# Fitting a minibinder to glycerol-3-phosphate cytidylyltransferase

A phenylalanine ended the chain of the target, a bacterial glycerol-3-phosphate cytidylyltransferase, and a 90-residue minibinder began with nonpolar side chains gathered around its ring. The structures and binding effects described here were all inferred by computation, and none was measured.

Target sequence: MKKVITYGTFDLLHPGHIHLLRRARALGDYLIVGVSTDDFNHKKNKNAFHNYADRRTIVEAIRYVDQVIPETSWEQKPDDILTYDIDIFVMGDDWRGQFDDLKTYCDVVYLPRTTGISTSKIKKSHLF

Starting binder: MKKLRFKDLSVKSKLFVIDLADEVVEENPDASIEELLEIFVERVMNYYDESENFLDFKKEFEEHNLGSSSEEENRSDLAQFALDYIADYQ

In silico complex, binder last:
Amino acid sequence: MKKVITYGTFDLLHPGHIHLLRRARALGDYLIVGVSTDDFNHKKNKNAFHNYADRRTIVEAIRYVDQVIPETSWEQKPDDILTYDIDIFVMGDDWRGQFDDLKTYCDVVYLPRTTGISTSKIKKSHLF
Amino acid sequence: MKKLRFKDLSVKSKLFVIDLADEVVEENPDASIEELLEIFVERVMNYYDESENFLDFKKEFEEHNLGSSSEEENRSDLAQFALDYIADYQ
């Protein structure tokens, strides 16, 4: 079974969060989401509207999420990949390149907020 | 060898299918599933972009028995990838 992991604060949930989680889940069979704790957000100079417990409760209810774990540090990712037998690490495209050191552990995928396909890219060809 | 399905695709090939299928669904909110599959297939058959994901998908498709000589068979196999994704996740 292919296990997928992604991380984020997931505060004030919006459709972009759901699109990311759907696409991440579709890459594998089981999706784990690391939700930033309030203490970790404070270390990042961020204040979430909902506290960690509420954000966890909301994310656990999302159709595409199989398991939630706390995100407490930047450094936990290699340990999580090994502990949970992760095959695919996913982040939003805004983070592109920033987690490439994890490629020694598993596949690393950056998902764009919009599709990579546009009408300008569609032309007749000899591809098939 | 068993028939290749969406879940059996490589990560990069899955990404190609996901991105195109999501775009087709978003652009055609009133379309039936059959219409969405037709649009998906036509876009793949006419796809111009040489993005890494498309090239990986094309290679995987051609290397598996799905790349048979028949255009009809190719269209059917392509439609099945989109159906698998849309039915399970959209």
């Amino acid at each position: 079974m292919k296990k997928v992991i992604t991380y984020g604060t997931f505060d004030l949930l919006h459709p972009g969060h759901i699109h990311l989680l759907r696409r991440a889940r579709a890459l594998g069979d089981y999706l784990i989401v690391g939700v930033s704790t309030d203490d970790f957000n404070h270390k990042k100079n961020k204040n979430a509207f909902h506290n960690y417990a509420d954000r966890r409760t909301i994310v656990e209810a999302i159709r595409y999420v199989d398991q939630v774990i706390p995100e407490t540090s930047w450094e936990q990712k290699p340990d999580d990949i090994l502990t949970y037998d992760i095959d695919i690490f996913v982040m939003g495209d805004d983070w592109r390149g920033q987690f490439d050191d994890l490629k020694t552990y598993c596949d690393v995928v950056y998902l764009p907020r919009t599709t990579g396909i546009s009408t300008s890219k569609i032309k007749k060809s000899h591809l098939f | 060898m068993k028939k290749l399905r969406f879940k059996d695709l490589s990560v990069k090939s899955k990404l190609f299918v996901i991105d195109l299928a999501d775009e087709v669904v978003e652009e055609n909110p009133d379309a039936s599933i059959e219409e969405l599959l037709e649009i998906f297939v036509e876009r793949v058959m006419n796809y111009y972009d040489e993005s890494e994901n498309f090239l990986d998908f094309k290679k995987e498709f051609e290397e598996h028995n799905l790349g048979s000589s028949s255009e009809e068979e190719n269209r059917s196999d392509l439609a099945q990838f989109a159906l698998d994704y849309i039915a399970d996740y959209q």

The binder's helices 1 and 4 met a target helix spanning Arg22 to Leu27. Helix 1 also reached the target's Ile88 and Val109, both in strands, and its loop residues Thr115 and Ile117. Helices 2 and 3 surrounded the terminal Phe128. Every substitution below was made in the binder, starting from the best design so far.

## Mutant 1

Changing Lys58 to Asp, Tyr85 to Ala, Asp88 to Ser and Tyr89 to Phe sent predicted affinity down sharply. Lys58 had lain against the target's Leu127 and Phe128. In helix 4, Tyr85 had hydrogen-bonded to the target's Arg22, while positions 88 and 89 made backbone hydrogen bonds to its Arg63. Alanine could not replace Tyr85's hydroxyl or ring, but no reliable placement emerged to show which change mattered.

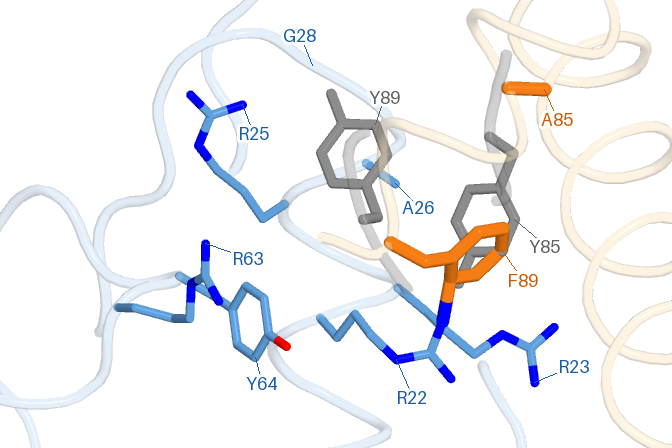
Tyr89 to Phe and Tyr85 to Ala near the target's Arg22, Ala26 and Arg63, with old side chains gray, new ones orange and target residues blue. The close-ups each come from a single predicted structure, whose polar contacts are dashed; the text follows the consensus of the predictions, so the two can differ.

## Mutant 2

With Lys14 to Glu and Gln90 to His, the mutant scored far below the start. Lys14, in helix 1, had rested on the target's Leu27 and hydrogen-bonded to its backbone, whereas Gln90 only grazed the target's Arg22. Glutamate cannot donate a hydrogen bond to a carbonyl, a plausible cause, although the complex was too uncertain to inspect.

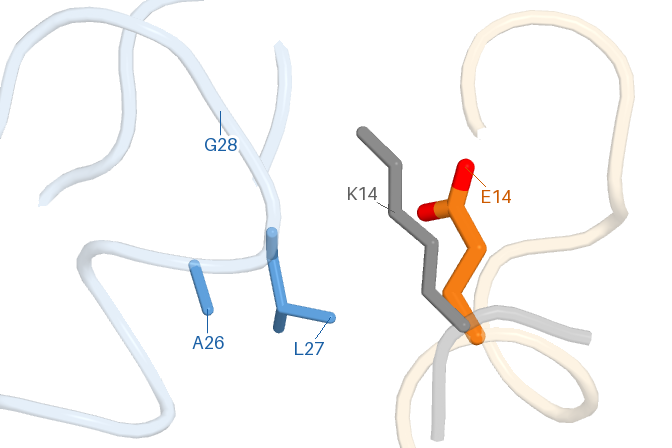
Lys14 to Glu, overlaid on the earlier design's pose, beside the target's Ala26, Leu27 and Gly28.

## Mutant 3

Asp22 to Asn and Tyr48 to Leu made the modelled interaction much weaker. Neutral Asn22 gave up helix 1's salt bridge to the target's Arg22, and the binder's Tyr85 lost its hydrogen bond to that arginine too. Leu48, in a loop, still touched the target's Lys121 to Lys123 but lacked the backbone hydrogen bond to Lys121. The loss of a charge partner for Arg22 may have contributed.

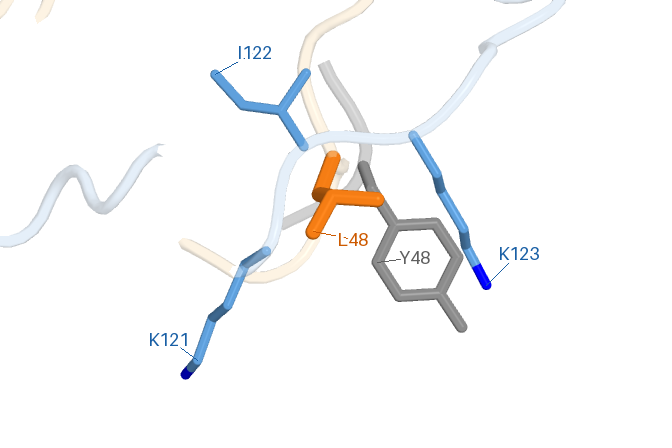
Tyr48 to Leu beside the target's Lys121, Ile122 and Lys123.

## Mutant 4

Phe6 to Asp, Asn46 to Val, Asp49 to Trp and Asp88 to Gln left the binder far less likely to bind, by the model. Phe6, in the opening loop, had covered the target's Ala26, a nonpolar contact poorly suited to a carboxylate. Asn46 and Asp49 had only skirted the target's tail, and Asp88 had made a backbone hydrogen bond to its Arg63. No dependable pose remained to separate these effects.

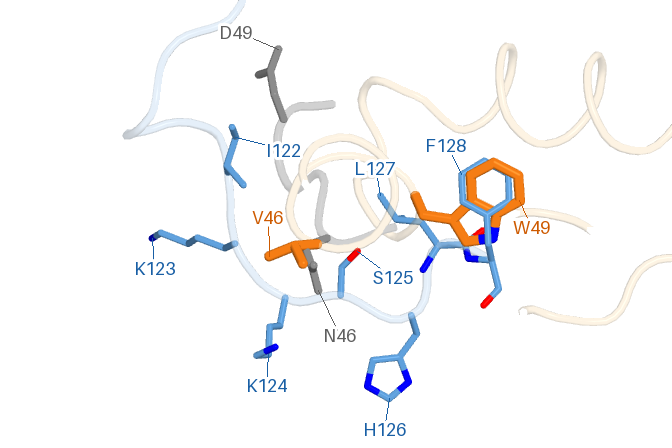
Asn46 to Val and Asp49 to Trp, overlaid on the earlier design's pose, near the target's Ile122 to Phe128.

## Mutant 5

The mutant carrying Phe57 to Leu and Gln90 to Asp came out behind in the prediction. In helix 3, the smaller leucine scarcely reached the target's Phe128, against which Phe57 had packed. Asp90 only brushed the target's Arg63, and neighboring Tyr89 lost its backbone hydrogen bond to that residue. Either loss could have been responsible.

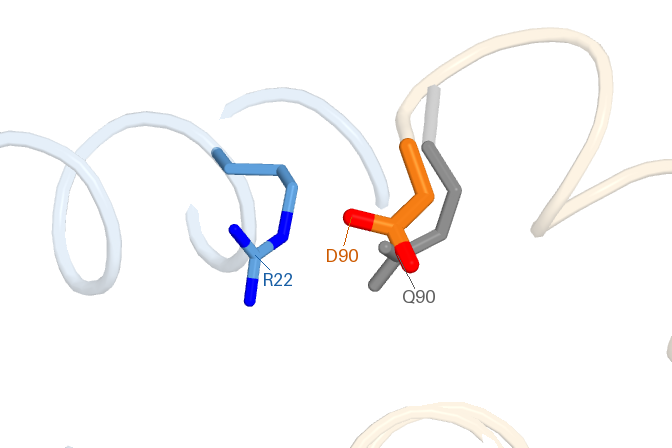
Gln90 to Asp near the target's Arg22.

## Mutant 6

Val11 to Met left predicted affinity about level. The longer side chain in helix 1 kept the contact with the target's Ile88 and extended to Asp107 and Val109. However, the binder's Phe54 left the target's Leu127 and Phe128, and Tyr48 lost its backbone hydrogen bond. Gains and losses may have cancelled, and the starting design was retained.

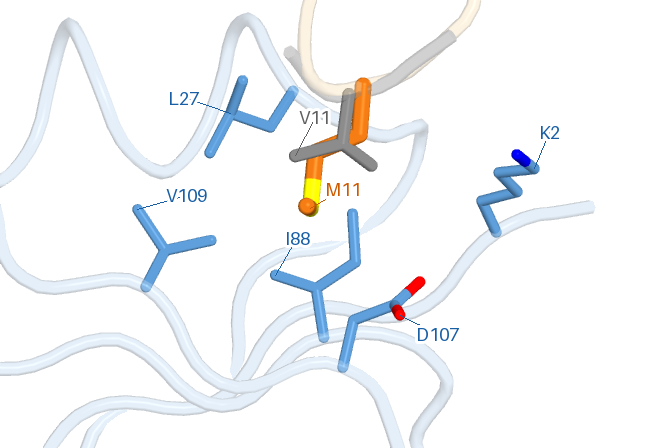
Val11 to Met among the target's Leu27, Ile88, Asp107 and Val109.

## Mutant 7

Arg43 to Tyr raised predicted affinity and was carried forward. From helix 2, arginine had touched only the target's Ile122, whereas tyrosine packed against Ile117, Thr119 and Ile122. An uncharged ring probably suited these branched side chains better. The binder's Glu27 also gained a hydrogen bond to Thr119. The improvement came even though Val44 and Met45 left the target's Phe128 and Tyr48 lost its backbone hydrogen bond.

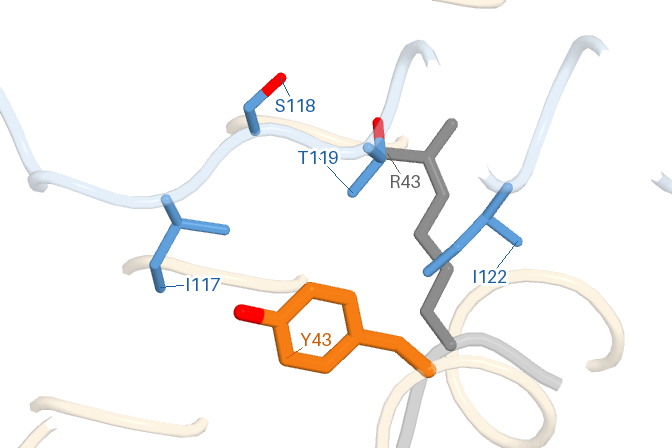
Arg43 to Tyr, with the old binder overlaid on the new pose, beside the target's Ile117, Thr119 and Ile122.

## Mutant 8

Combining Lys7 to Leu, Glu23 to Arg, Glu38 to Asn and Tyr89 to His gave a mutant that scored far below the best design so far. Position 7 stayed marginal. Arg23 moved from the target's Ile117 to Ser118 and Thr119, and Asn38 lost the contact with its Phe128. His89 kept some of tyrosine's contacts but lost the backbone hydrogen bond to the target's Arg63 and the packing on Tyr64. The binder's Phe6 also left Ala26, so the losses were widely spread.

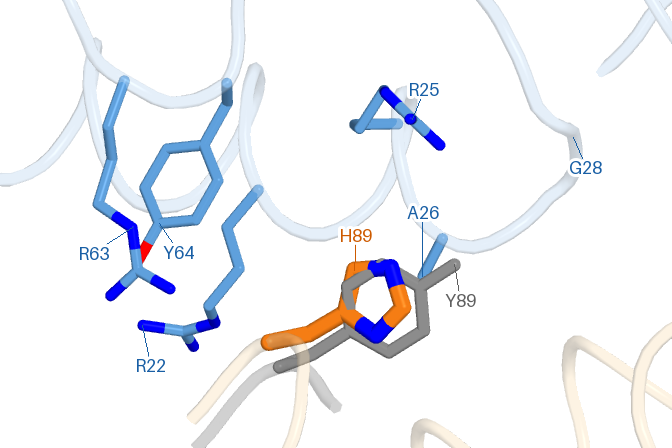
Tyr89 to His near the target's Arg22, Arg25, Ala26, Arg63 and Tyr64.

## Mutant 9

The modelled interaction got weaker with Leu15 to Tyr. Leucine, in helix 1, had packed on the target's Leu27, but tyrosine lay against Leu111 instead. The binder's Ile18 picked up Leu27 and its Glu23 hydrogen-bonded to the target's Thr115, without making up the difference. The larger, polar-tipped ring apparently fitted this nonpolar spot less well.

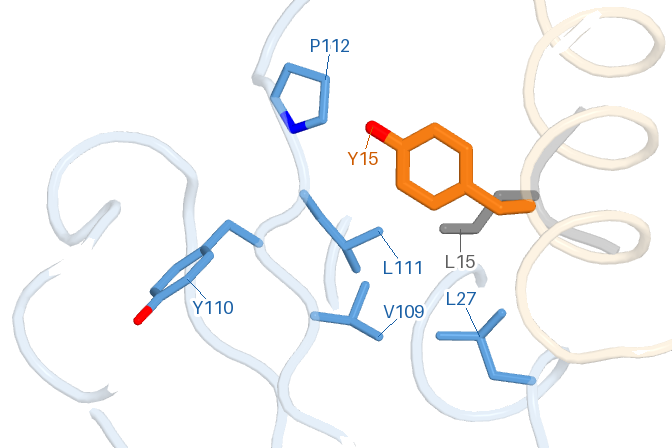
Leu15 to Tyr near the target's Leu27, Val109 and Leu111.

## Mutant 10

Together, Phe6 to Tyr and Glu23 to Ser came out ahead in the prediction, and both were kept. Tyr6 still covered the target's Ala26 and added a hydrogen bond to its backbone. Ser23 kept the packing on the target's Ile117 while hydrogen-bonding to that residue's backbone and to Thr115. The binder's Asn28 also gained a hydrogen bond to the target's Lys123. Each new hydroxyl seemed to add a polar contact without sacrificing packing, though their separate contributions were unknown.

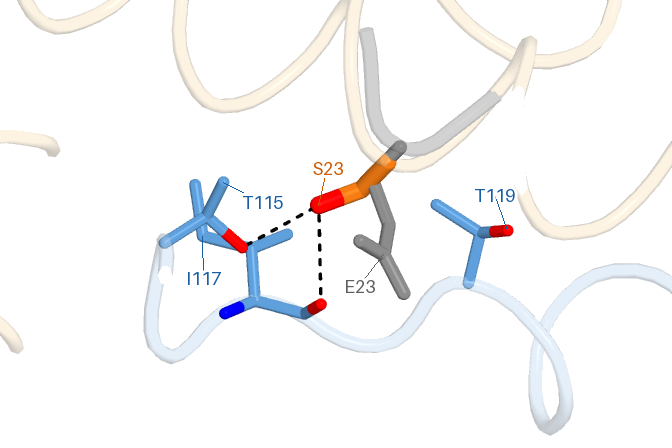
Glu23 to Ser beside the target's Thr115, Ile117 and Thr119.

## Mutant 11

Predicted affinity fell steeply with Tyr6 to Arg and Asp19 to Asn. Arg6 preserved the hydrogen bond to the target's Ala26 but not the packing. Asn19 stayed against the target's Thr115 and lost the salt bridge to its Arg23, which the binder's Asp22 took up. Losing either the ring or the negative charge could have hurt beside this arginine-rich helix.

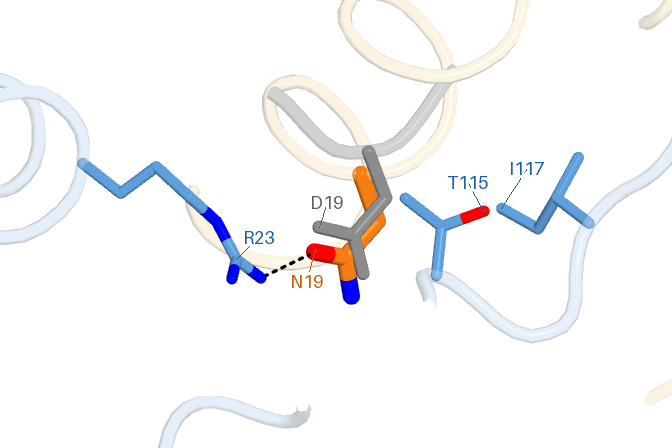
Asp19 to Asn near the target's Arg23, Thr115 and Ile117.

## Mutant 12

Lys14 to His with Glu27 to Met made binding far less likely, by the model, and yielded no trustworthy pose. Histidine may have been too short to reproduce lysine's hydrogen bond to the target's Leu27 backbone. Methionine lacked the carboxylate with which Glu27, in helix 1, could hydrogen-bond to the side chain and backbone of the target's Thr119.

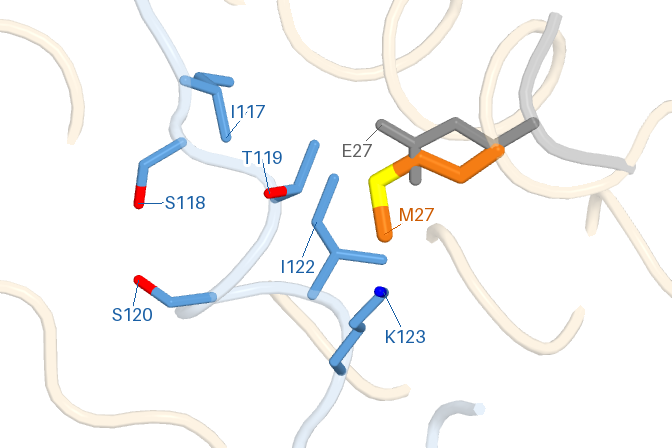
Glu27 to Met near the target's Ser118, Thr119 and Ile122.

## Mutant 13

Pairing Tyr6 to Arg with Asn28 to Leu gave a mutant that scored far below the best design so far. The ring over the target's Ala26 was gone, as was the loop amide that had hydrogen-bonded to its Lys123. The binder could not be placed with confidence. Arg6 was shared with mutant 11, which cast suspicion on it without isolating its effect.

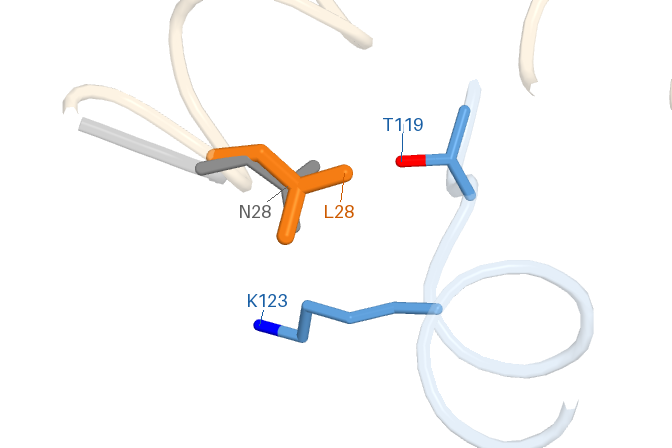
Asn28 to Leu near the target's Thr119 and Lys123.

## Mutant 14

With Tyr6 to Asn and Glu27 to Tyr, the modelled interaction became much weaker. Asn6 made no lasting contact. Tyr27 exchanged glutamate's hydrogen bonds to the target's Thr119 for packing on Thr119, Ile122 and Lys123. The binder shifted, and its Ser23 lost its hydrogen bonds to the target's Thr115 and Ile117. New packing elsewhere apparently did not compensate.

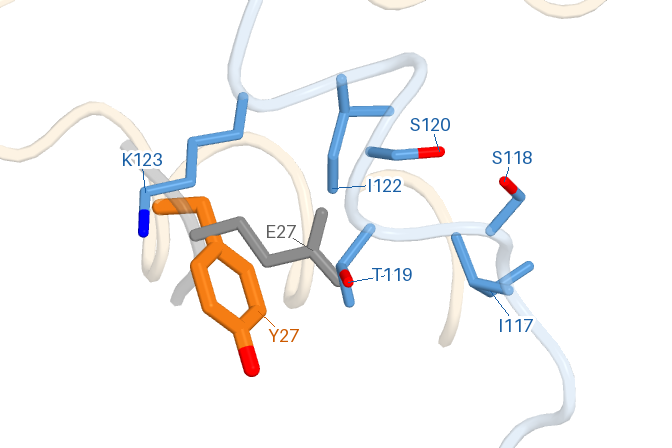
Glu27 to Tyr beside the target's Thr119, Ile122 and Lys123.

## Mutant 15

Tyr48 to Asp, Asp56 to Ala, Leu66 to Gly and Asp88 to Lys raised predicted affinity, and all four were carried forward. Positions 48, 56 and 66 had no persistent target contact before or after, and Lys88 kept the backbone hydrogen bond to the target's Arg63. The binder's Phe16 and Glu42 gained packing on the target's Ile117 and Ile122, respectively, while Asn28 lost its hydrogen bond. Contacts at the substituted positions did not explain the gain.

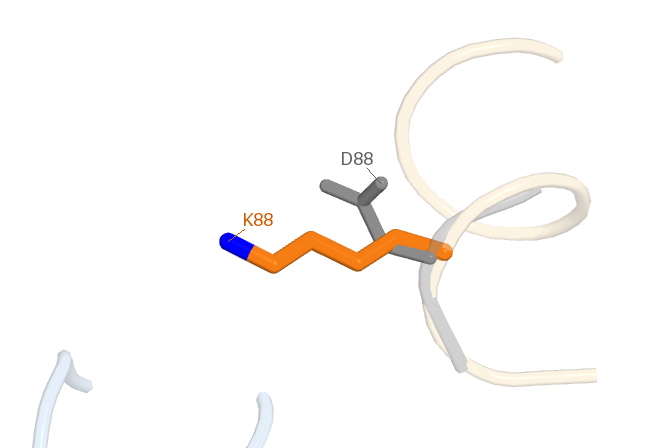
Asp88 to Lys, with no target residue near enough to be drawn.

## Mutant 16

Leu20 to Met and Glu27 to Tyr scored about even with the best design so far and were not kept. Met20 packed on the target's Ile117, as leucine had. The binder shifted, with Tyr27 losing the hydrogen bonds to the target's Thr119 and making one to the Ile117 backbone, where Ser23 lost its own. Tyr27 could therefore be tolerated, which suggested that Asn6 accounted for much of the fall in mutant 14, although the backgrounds differed.

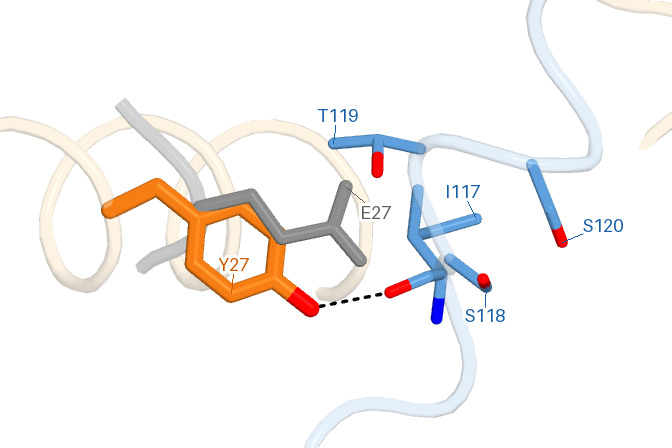
Glu27 to Tyr beside the target's Ile117, Ser118 and Thr119.

## Mutant 17

The combination of Tyr6 to Phe, Phe16 to Leu, Glu42 to Gln and Tyr43 to Phe came out behind in the prediction. Phe6 packed on the target's Ala26 without the hydrogen bond. Leu16 and Gln42 barely reached the target's Ile117 and Ile122, respectively. Phe43 still packed on both isoleucines and added Thr119, so the other three changes seemed likelier causes.

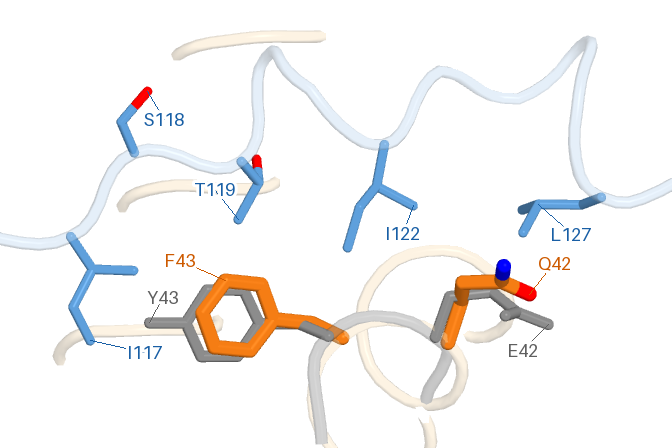
Tyr43 to Phe and Glu42 to Gln near the target's Ile117, Thr119, Ile122 and Leu127.

## The final design

Mutant 15 was the best overall, with a confidently modelled interface and a predicted affinity far above the start. It carried Phe6 to Tyr, Glu23 to Ser, Arg43 to Tyr, Tyr48 to Asp, Asp56 to Ala, Leu66 to Gly and Asp88 to Lys.

Final binder: MKKLRYKDLSVKSKLFVIDLADSVVEENPDASIEELLEIFVEYVMNYDDESENFLAFKKEFEEHNGGSSSEEENRSDLAQFALDYIAKYQ

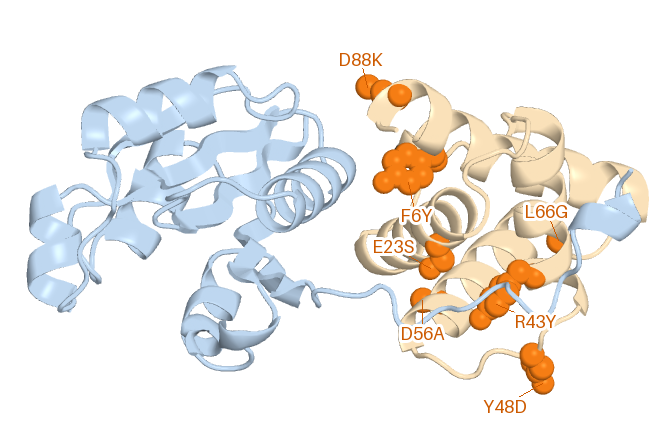
The final complex, with the target pale blue, the binder pale orange and side chains that differ from the start shown as orange spheres.

## What the target wanted

Along the target's Thr115 to Ile122 loop, the predictions favored nonpolar packing edged with hydrogen bonds. An aromatic ring at binder position 43 covered Ile117 and Ile122, and Tyr43 was the only improvement isolated in a single substitution. The binder's Phe16 and Leu20 added packing, while a small hydroxyl at 23 and a carboxylate at 27 engaged the loop's threonines and backbone. The target's Phe128 lost its original nonpolar partners and ended against the binder's Glu35.

At the target's Arg22 to Leu27 helix, the favored designs supplied tyrosines at binder positions 6, 85 and 89, a long hydrogen-bond donor at 14, aliphatic side chains at 15 and 18, and acids at 19 and 22, with Asp22 pairing with Arg22.

The predictions argued directly against tyrosine at position 15. Replacing the ring at 6 with a charged or small polar side chain, neutralizing Asp19 or Asp22, and replacing Lys14 or Tyr89 also looked best avoided, though these changes were only tested alongside others.